# Mutating a nanobody against a thioredoxin-like protein

The target is the thioredoxin-like fold domain-containing protein of a Clostridiales bacterium.

Target sequence: MSNITLYHFEGCPACGHAKEWIKELYQEKPELKDAKVELVDVHKTPNFKAPAPFYYVPTFFVDGKKVLEGAVTKEKVEEILRQGLNA

Starting nanobody, numbered sequentially: EVQLVESGGGVVQPGRSLRLSCAASGFTISDSYMHWVRQAPGKGLEWIGNINDGGNTRYNPSLKSLVTISRDDSTNTLYLQMNSLRAEDTAIYYCARFDISEGGIGRIYWGKGTLVTVSS

A model of the two together, with the target as the first chain:
């Protein structure tokens, strides 16, 4: 199992979409629930650390590597979750 | 155009204090969440703290007793006061503005960074 981290902040519409798509994918495809996603709110997580720089949110890291930054689709979220299962 | 320019870095002895500045242009600093973040050599980014649009501050718990974030709205400048500096505080220090861009994507504007070296 890989460590998936999603950096986001409250009030970011694209971040909201990413979080909703994770929930939907877990319901539609229960095998994806084994790919756990750690949510880090960059405004509210006082001790957050990021492995590399990022310039837009939402931003996904898998095992310390940035795999998606900014614009996100449900299809890309599914790919990331599956990457977490297979890594 | 949004710009953030940090200054005040340099070489300082352990145990000393240092105040960093972040001059902001292209936006009103008091309308945003403003952050200080640092990156030590060979390390990832470490969040120091922020000041919100209401002037309330939040800090990394491991640094809370050593740092103070403030701003001066009349000069549109963000400050980081650091006390009791240690060798492990050697890093590039960045200020950052977090905002919403077109398309609803959160955008992070990073300053150029200012290097602080704590060395005897």

All structures and binding effects here come from computation rather than measurement.

## CDR3 and its surroundings

Indicate whether R58Y/F98W/I105D raises, lowers, or preserves binding relative to the reference (the best design so far, initially the starting nanobody).

Prediction: Lowers it. In the reference, binder R58 hydrogen-bonds to the backbone of target H43, F98 rests on target F9, V42 and H43, and I105 meets target Y56, G70 and A71. The variant cannot be placed reliably, and no single mutation can be blamed.

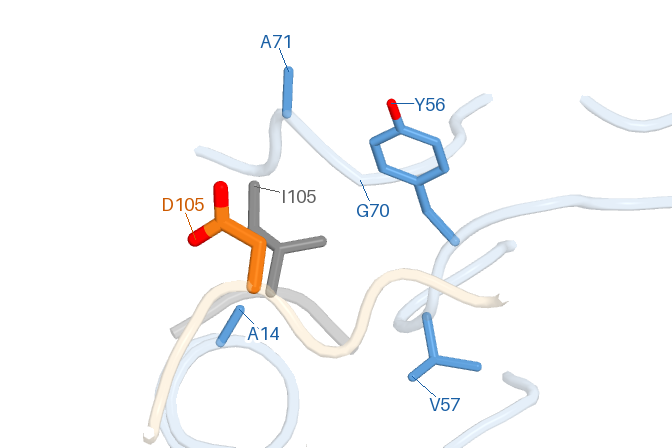
I105D near target Y56, G70 and A71, with the old side chain gray, the new one orange and target residues blue. These views use one predicted model apiece and draw its polar contacts as dashes; the description keeps to bonds found in a majority of the models.

Is F98H/I100T/G106E an upgrade?

Prediction: No, a downgrade. In the reference, binder I100 covers target F9, C12 and P13, while G106 shares a backbone hydrogen bond with target V57. Added polarity may suit this largely nonpolar patch poorly, but the variant has no dependable pose.

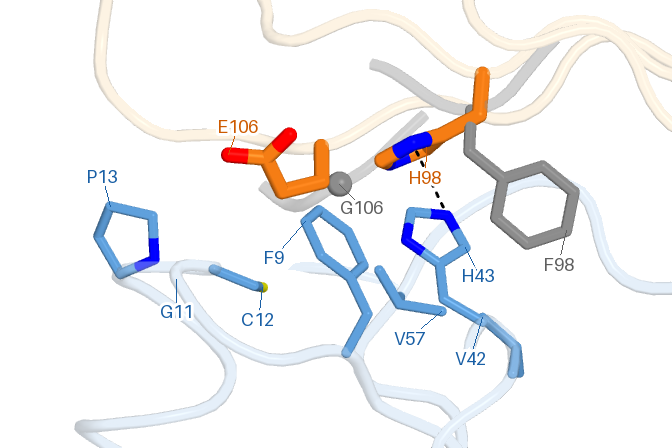
G106E and F98H near target F9, H43 and V57.

Imagine a binder that differs from the reference only by F98R. How would its affinity compare?

Prediction: Lower affinity than the reference. No convincing bound arrangement emerges. Arginine probably brings an unwelcome charge to where the phenyl ring meets target F9 and V42.

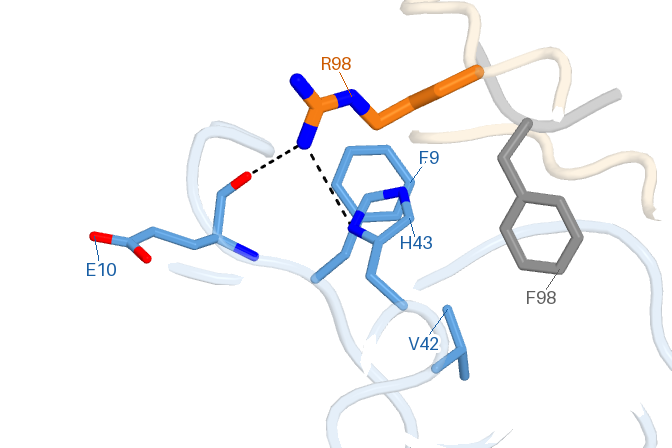
F98R near target F9, V42 and H43.

Consider D99A. Does it raise, lower, or preserve binding?

Prediction: Raises it, and this variant becomes the reference. Both side chains only graze target F9, and binder N60 loses contact with target N47, so the contacts do not explain the gain.

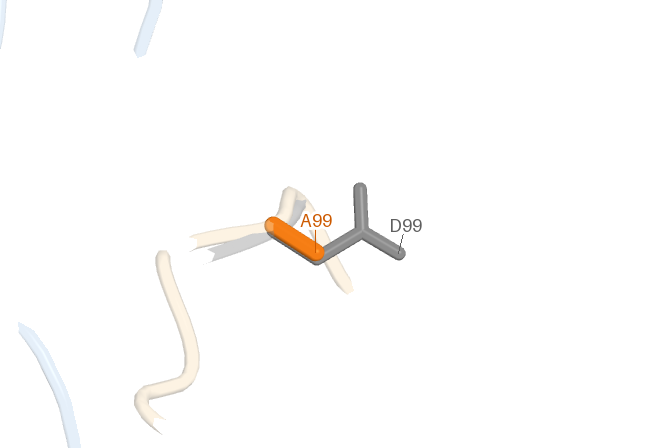
D99A, with no target residue close enough to draw.

Determine whether G106W/I108S retains, exceeds, or falls short of the reference's binding.

Prediction: Falls far short. In the reference, binder G106 and I108 form backbone hydrogen bonds with target V57 and Y55, respectively, and I108 lies against target F54 and Y55. Crowding or lost hydrophobic contact could be responsible, though the variant's placement is uncertain.

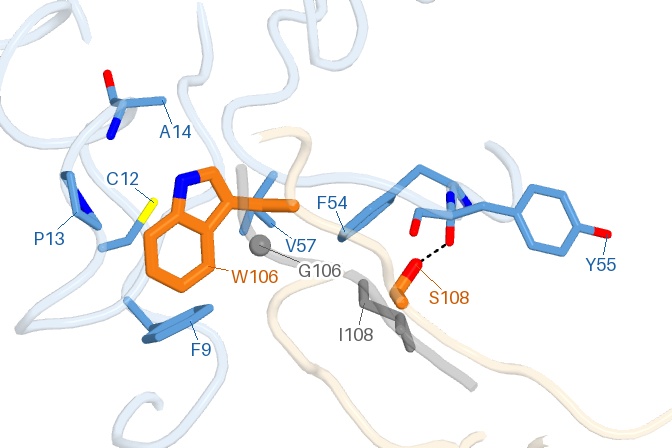
G106W/I108S near target F54, Y55 and V57.

Would you kindly say whether Y33R/I108V improves on the reference?

Prediction: Yes, an improvement, and both mutations are kept. Binder residue 33 still touches target H43, and valine preserves isoleucine's contacts with target F54 and Y55. Binder N60 regains target N47 and adds a backbone hydrogen bond with target P46. Neither mutation can be credited alone.

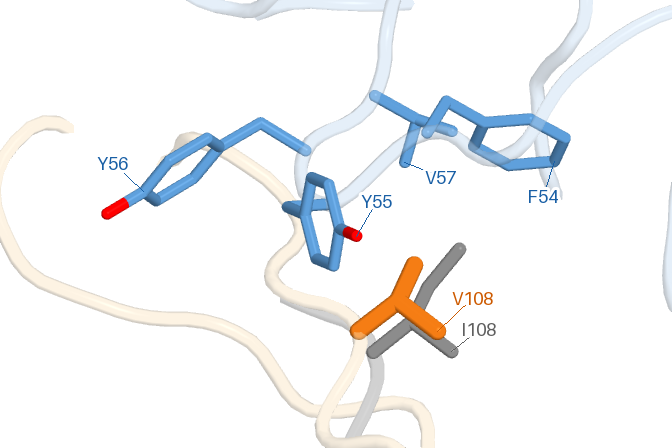
I108V near target F54, Y55 and Y56.

Indicate whether I105L raises, lowers, or preserves binding.

Prediction: Preserves it, so the reference stands. Leucine keeps contact with target Y56 and G70 but loses A71, while binder H35 gains a hydrogen bond to target H43. The exact side-chain shape seems to matter little here.

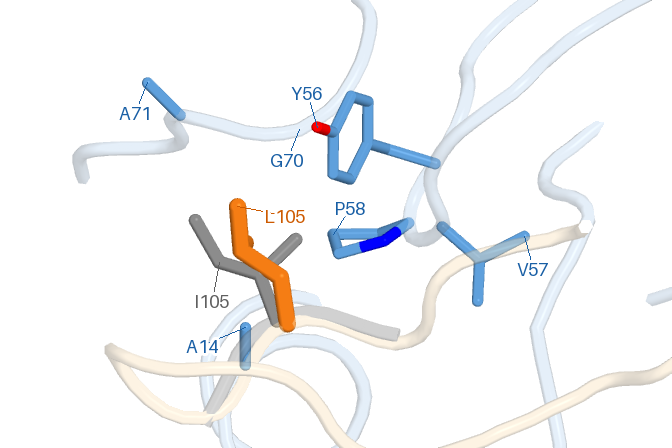
I105L near target Y56, G70 and A71.

## Around target H43 and P46

Is Y59I an upgrade?

Prediction: Yes, an upgrade, and it is carried forward. Either residue only brushes target P46, suggesting an indirect effect. Binder W47 trades target P46 for F54, and binder R58 picks up P46. Binder L45 loses its packing against target A50, and N60 its hydrogen bond to target P46.

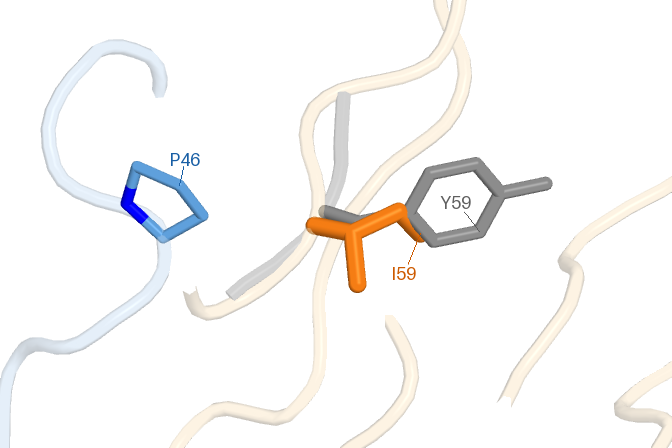
Y59I beside target P46.

Imagine the reference with only N50Y added. How would its affinity compare?

Prediction: Much lower affinity. Binder N50 hydrogen-bonds to the backbone of target H43, whereas tyrosine hardly contacts that residue. Binder H35 and R58 also lose packing against target H43 and K44, respectively. A new bond from binder R33 to the H43 backbone apparently cannot replace the compact asparagine.

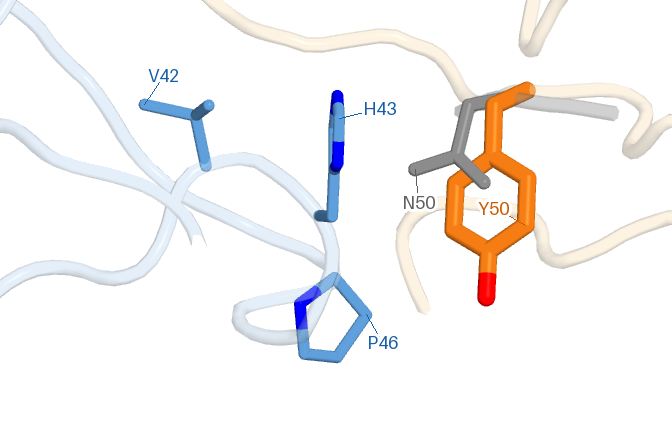
N50Y near target V42, H43 and P46.

Consider R58G/I100L. Does it raise, lower, or preserve binding?

Prediction: Preserves it, and neither mutation is kept. Glycine gives up arginine's contacts with target K44 and P46, while leucine holds target C12 and P13 but loses F9. Those lost contacts appear dispensable in this combination.

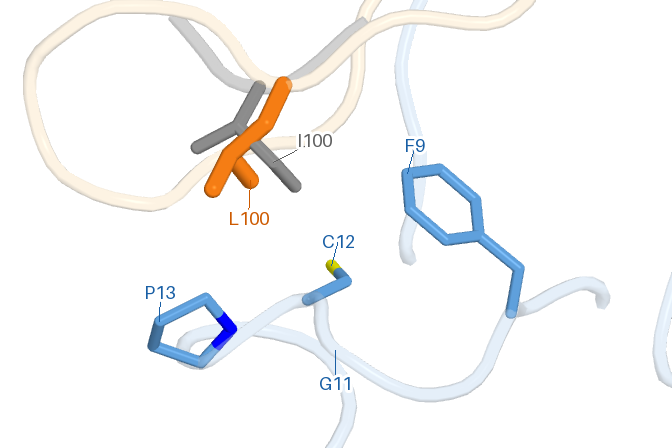
I100L near target F9, C12 and P13.

Determine whether F98I retains, exceeds, or falls short of the reference's binding.

Prediction: Retains it, and F98 stays. Isoleucine loses target F54 but still reaches F9 and V42, suggesting that a hydrophobic side chain suffices without an aromatic ring.

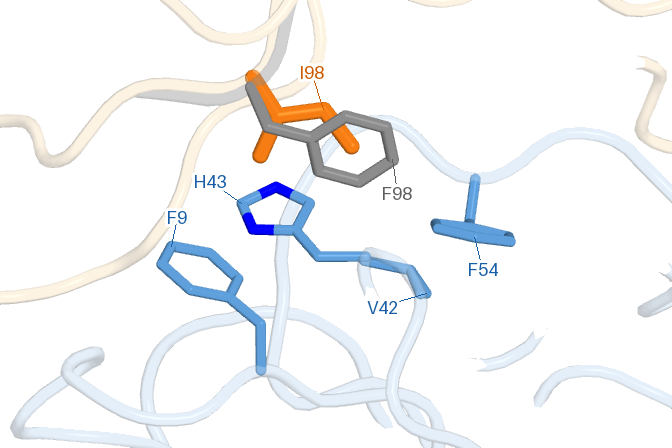
F98I near target F9, V42 and F54.

Would you kindly say whether H35N is an improvement?

Prediction: No, a step backward. Binder H35 leans on target H43, while the smaller asparagine makes no lasting target contact. That loss may explain the decline, although contacts also shift at binder L45, W47, R58 and P61.

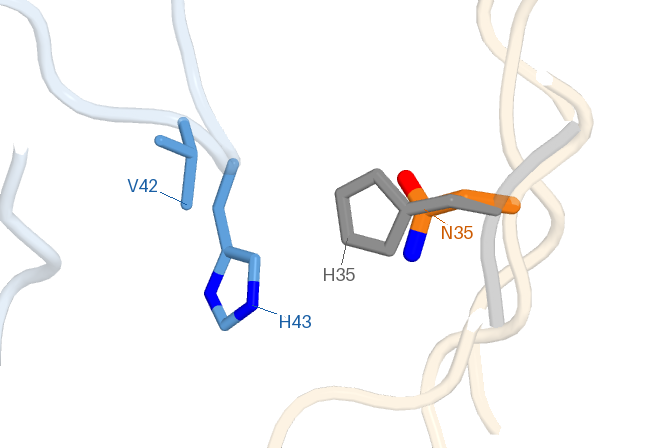
H35N near target V42 and H43.

## CDR3 along target F9, A14 and F54 to V57

Indicate whether N52W/G103T/I105T raises, lowers, or preserves binding.

Prediction: Raises it, and all three mutations enter the reference. Binder residues 52 and 103 have no persistent target contact before or after. Residue 105 exchanges target Y56 and A71 for A14 while keeping G70, and binder F98 loses target F54. These changes do not reveal the source of the gain.

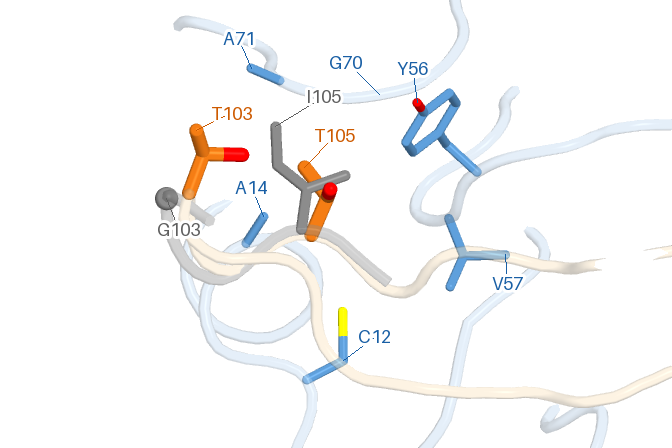
I105T and G103T near target A14, Y56 and G70.

Is F98W an upgrade?

Prediction: No, a downgrade. Tryptophan keeps target F9, V42 and H43 and adds F54 and V57, but binder V108 loses its contact with F54. The larger ring may gain its contacts at a neighbor's expense.

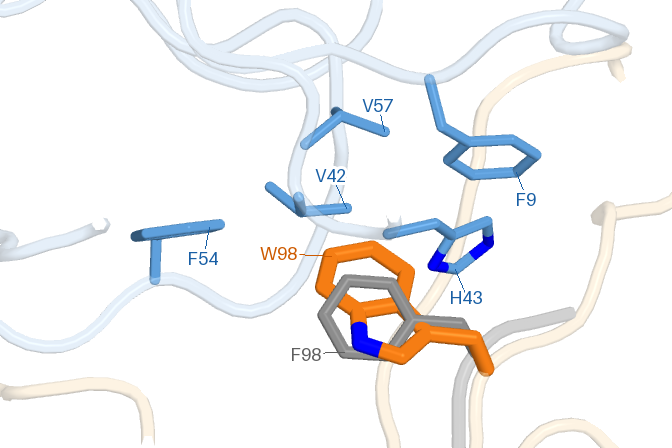
F98W among target F9, V42, H43, F54 and V57.

Imagine a variant whose only new mutation is V108S. How would its affinity compare?

Prediction: Much lower affinity than the reference. Valine nestles against target F54 and Y55, whereas the serine variant has no trustworthy pose. Serine could make the same backbone hydrogen bond, so the missing nonpolar side chain is the likely cause.

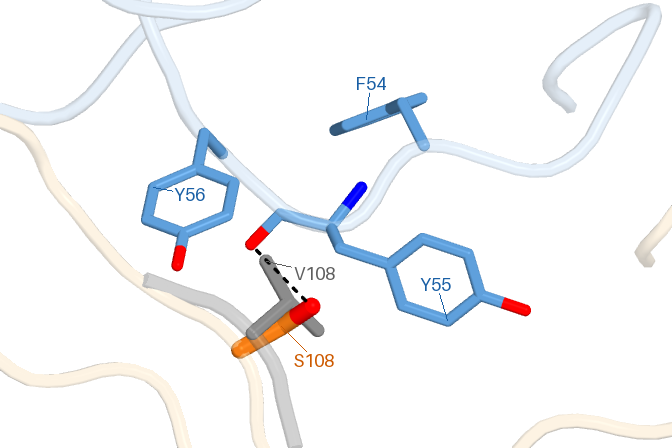
V108S near target F54, Y55 and Y56.

Consider G106I. Does it raise, lower, or preserve binding?

Prediction: Lowers it sharply. Glycine pairs its backbone with target V57, and the variant cannot be positioned with confidence. This close approach probably leaves no room for a bulky side chain, or requires glycine's backbone flexibility.

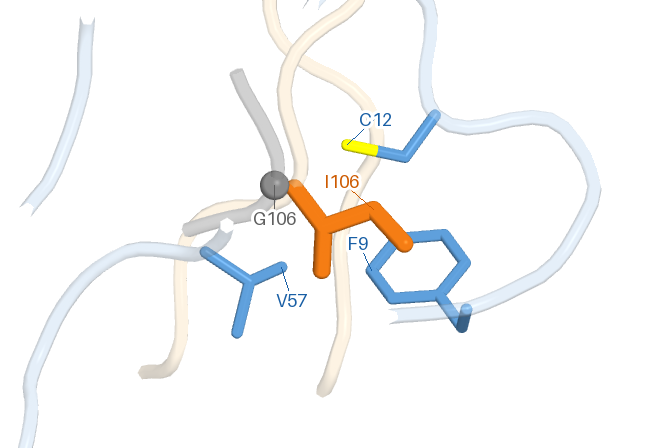
G106I laid onto the earlier design's pose, near target F9, C12 and V57.

Determine whether I59V/G106R/V108T retains, exceeds, or falls short of the reference's binding.

Prediction: Falls far short. Binder I59 only skims target P46, but G106 and V108 hold target V57 and Y55. No reliable complex results. Bulk at 106 and polarity at 108 are both plausible causes, given the single mutations above.

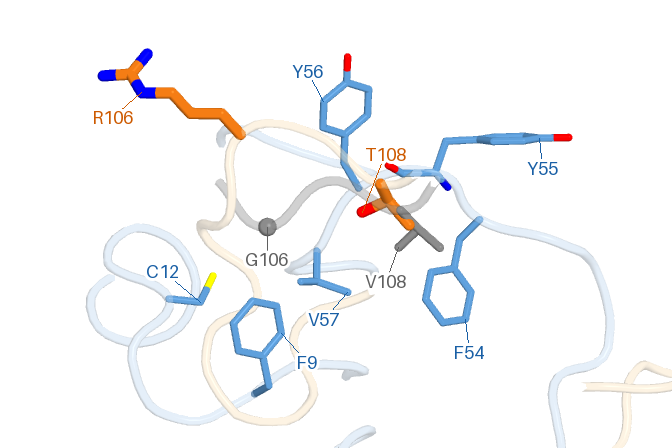
G106R and V108T laid onto the earlier design's pose, near target F54, Y55 and V57.

Would you kindly say whether I59G/I100F/T105I improves on the reference?

Prediction: No, a large step backward. Binder residue 59 still grazes target P46, residue 100 adds target G11, and residue 105 swaps target A14 for Y56 and A71. The contacts do not explain so large a decline, though glycine might loosen CDR2.

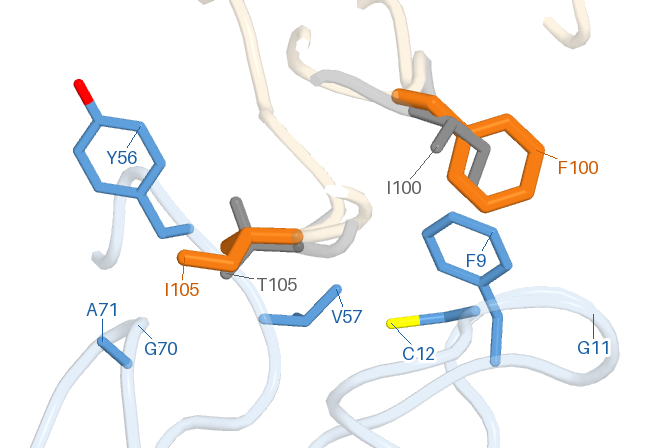
T105I and I100F near target F9, G11, Y56 and A71.

Indicate whether R58Q/R107Y raises, lowers, or preserves binding.

Prediction: Lowers it greatly. Binder residue 58 keeps target P46 but loses K44, and residue 107 still meets target Y56. Binder F98, I100 and T105 lose target H43, C12 and A14, respectively. Since R58G/I100L is tolerated, R107Y may be unsettling CDR3, but no variant isolates it.

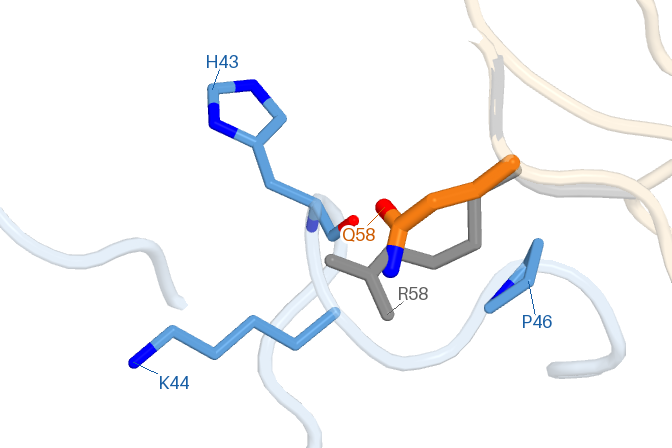
R58Q near target H43, K44 and P46.

## The whole interface

The best design carries Y33R/N52W/Y59I/D99A/G103T/I105T/I108V. It is predicted to bind far better than the start, with moderate confidence in its modelled interface.

Final sequence: EVQLVESGGGVVQPGRSLRLSCAASGFTISDSRMHWVRQAPGKGLEWIGNIWDGGNTRINPSLKSLVTISRDDSTNTLYLQMNSLRAEDTAIYYCARFAISETGTGRVYWGKGTLVTVSS

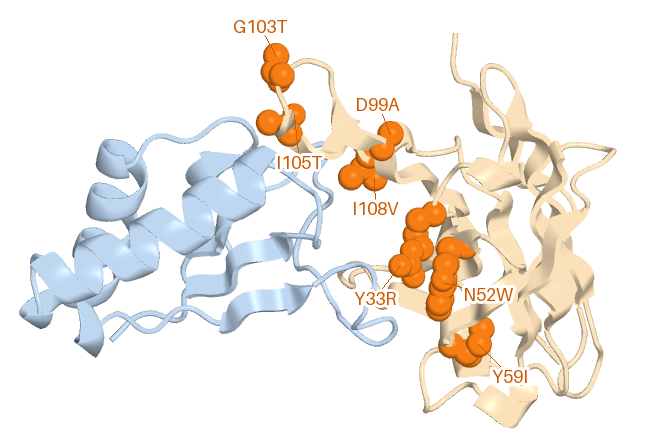
The final complex, with the target pale blue, the binder pale orange and side chains that differ from the start as orange spheres.

The predictions favor a CDR3 whose backbone bonds to target A14, V57 and Y55 through binder positions 104, 106 and 108. They prefer glycine at 106, valine or isoleucine at 108, and a medium-sized hydrophobic residue at 98 and probably 100. Around target H43, they favor binder H35 and N50. Binder A99 and I59 help despite minimal contact. Framework residues L45, W47 and W110 also bond to the target's backbone, though no variant tests them.

The changes they disfavor are bulk at binder positions 50 and 106, serine at 108, asparagine at 35, arginine or tryptophan at 98, and possibly replacing R107.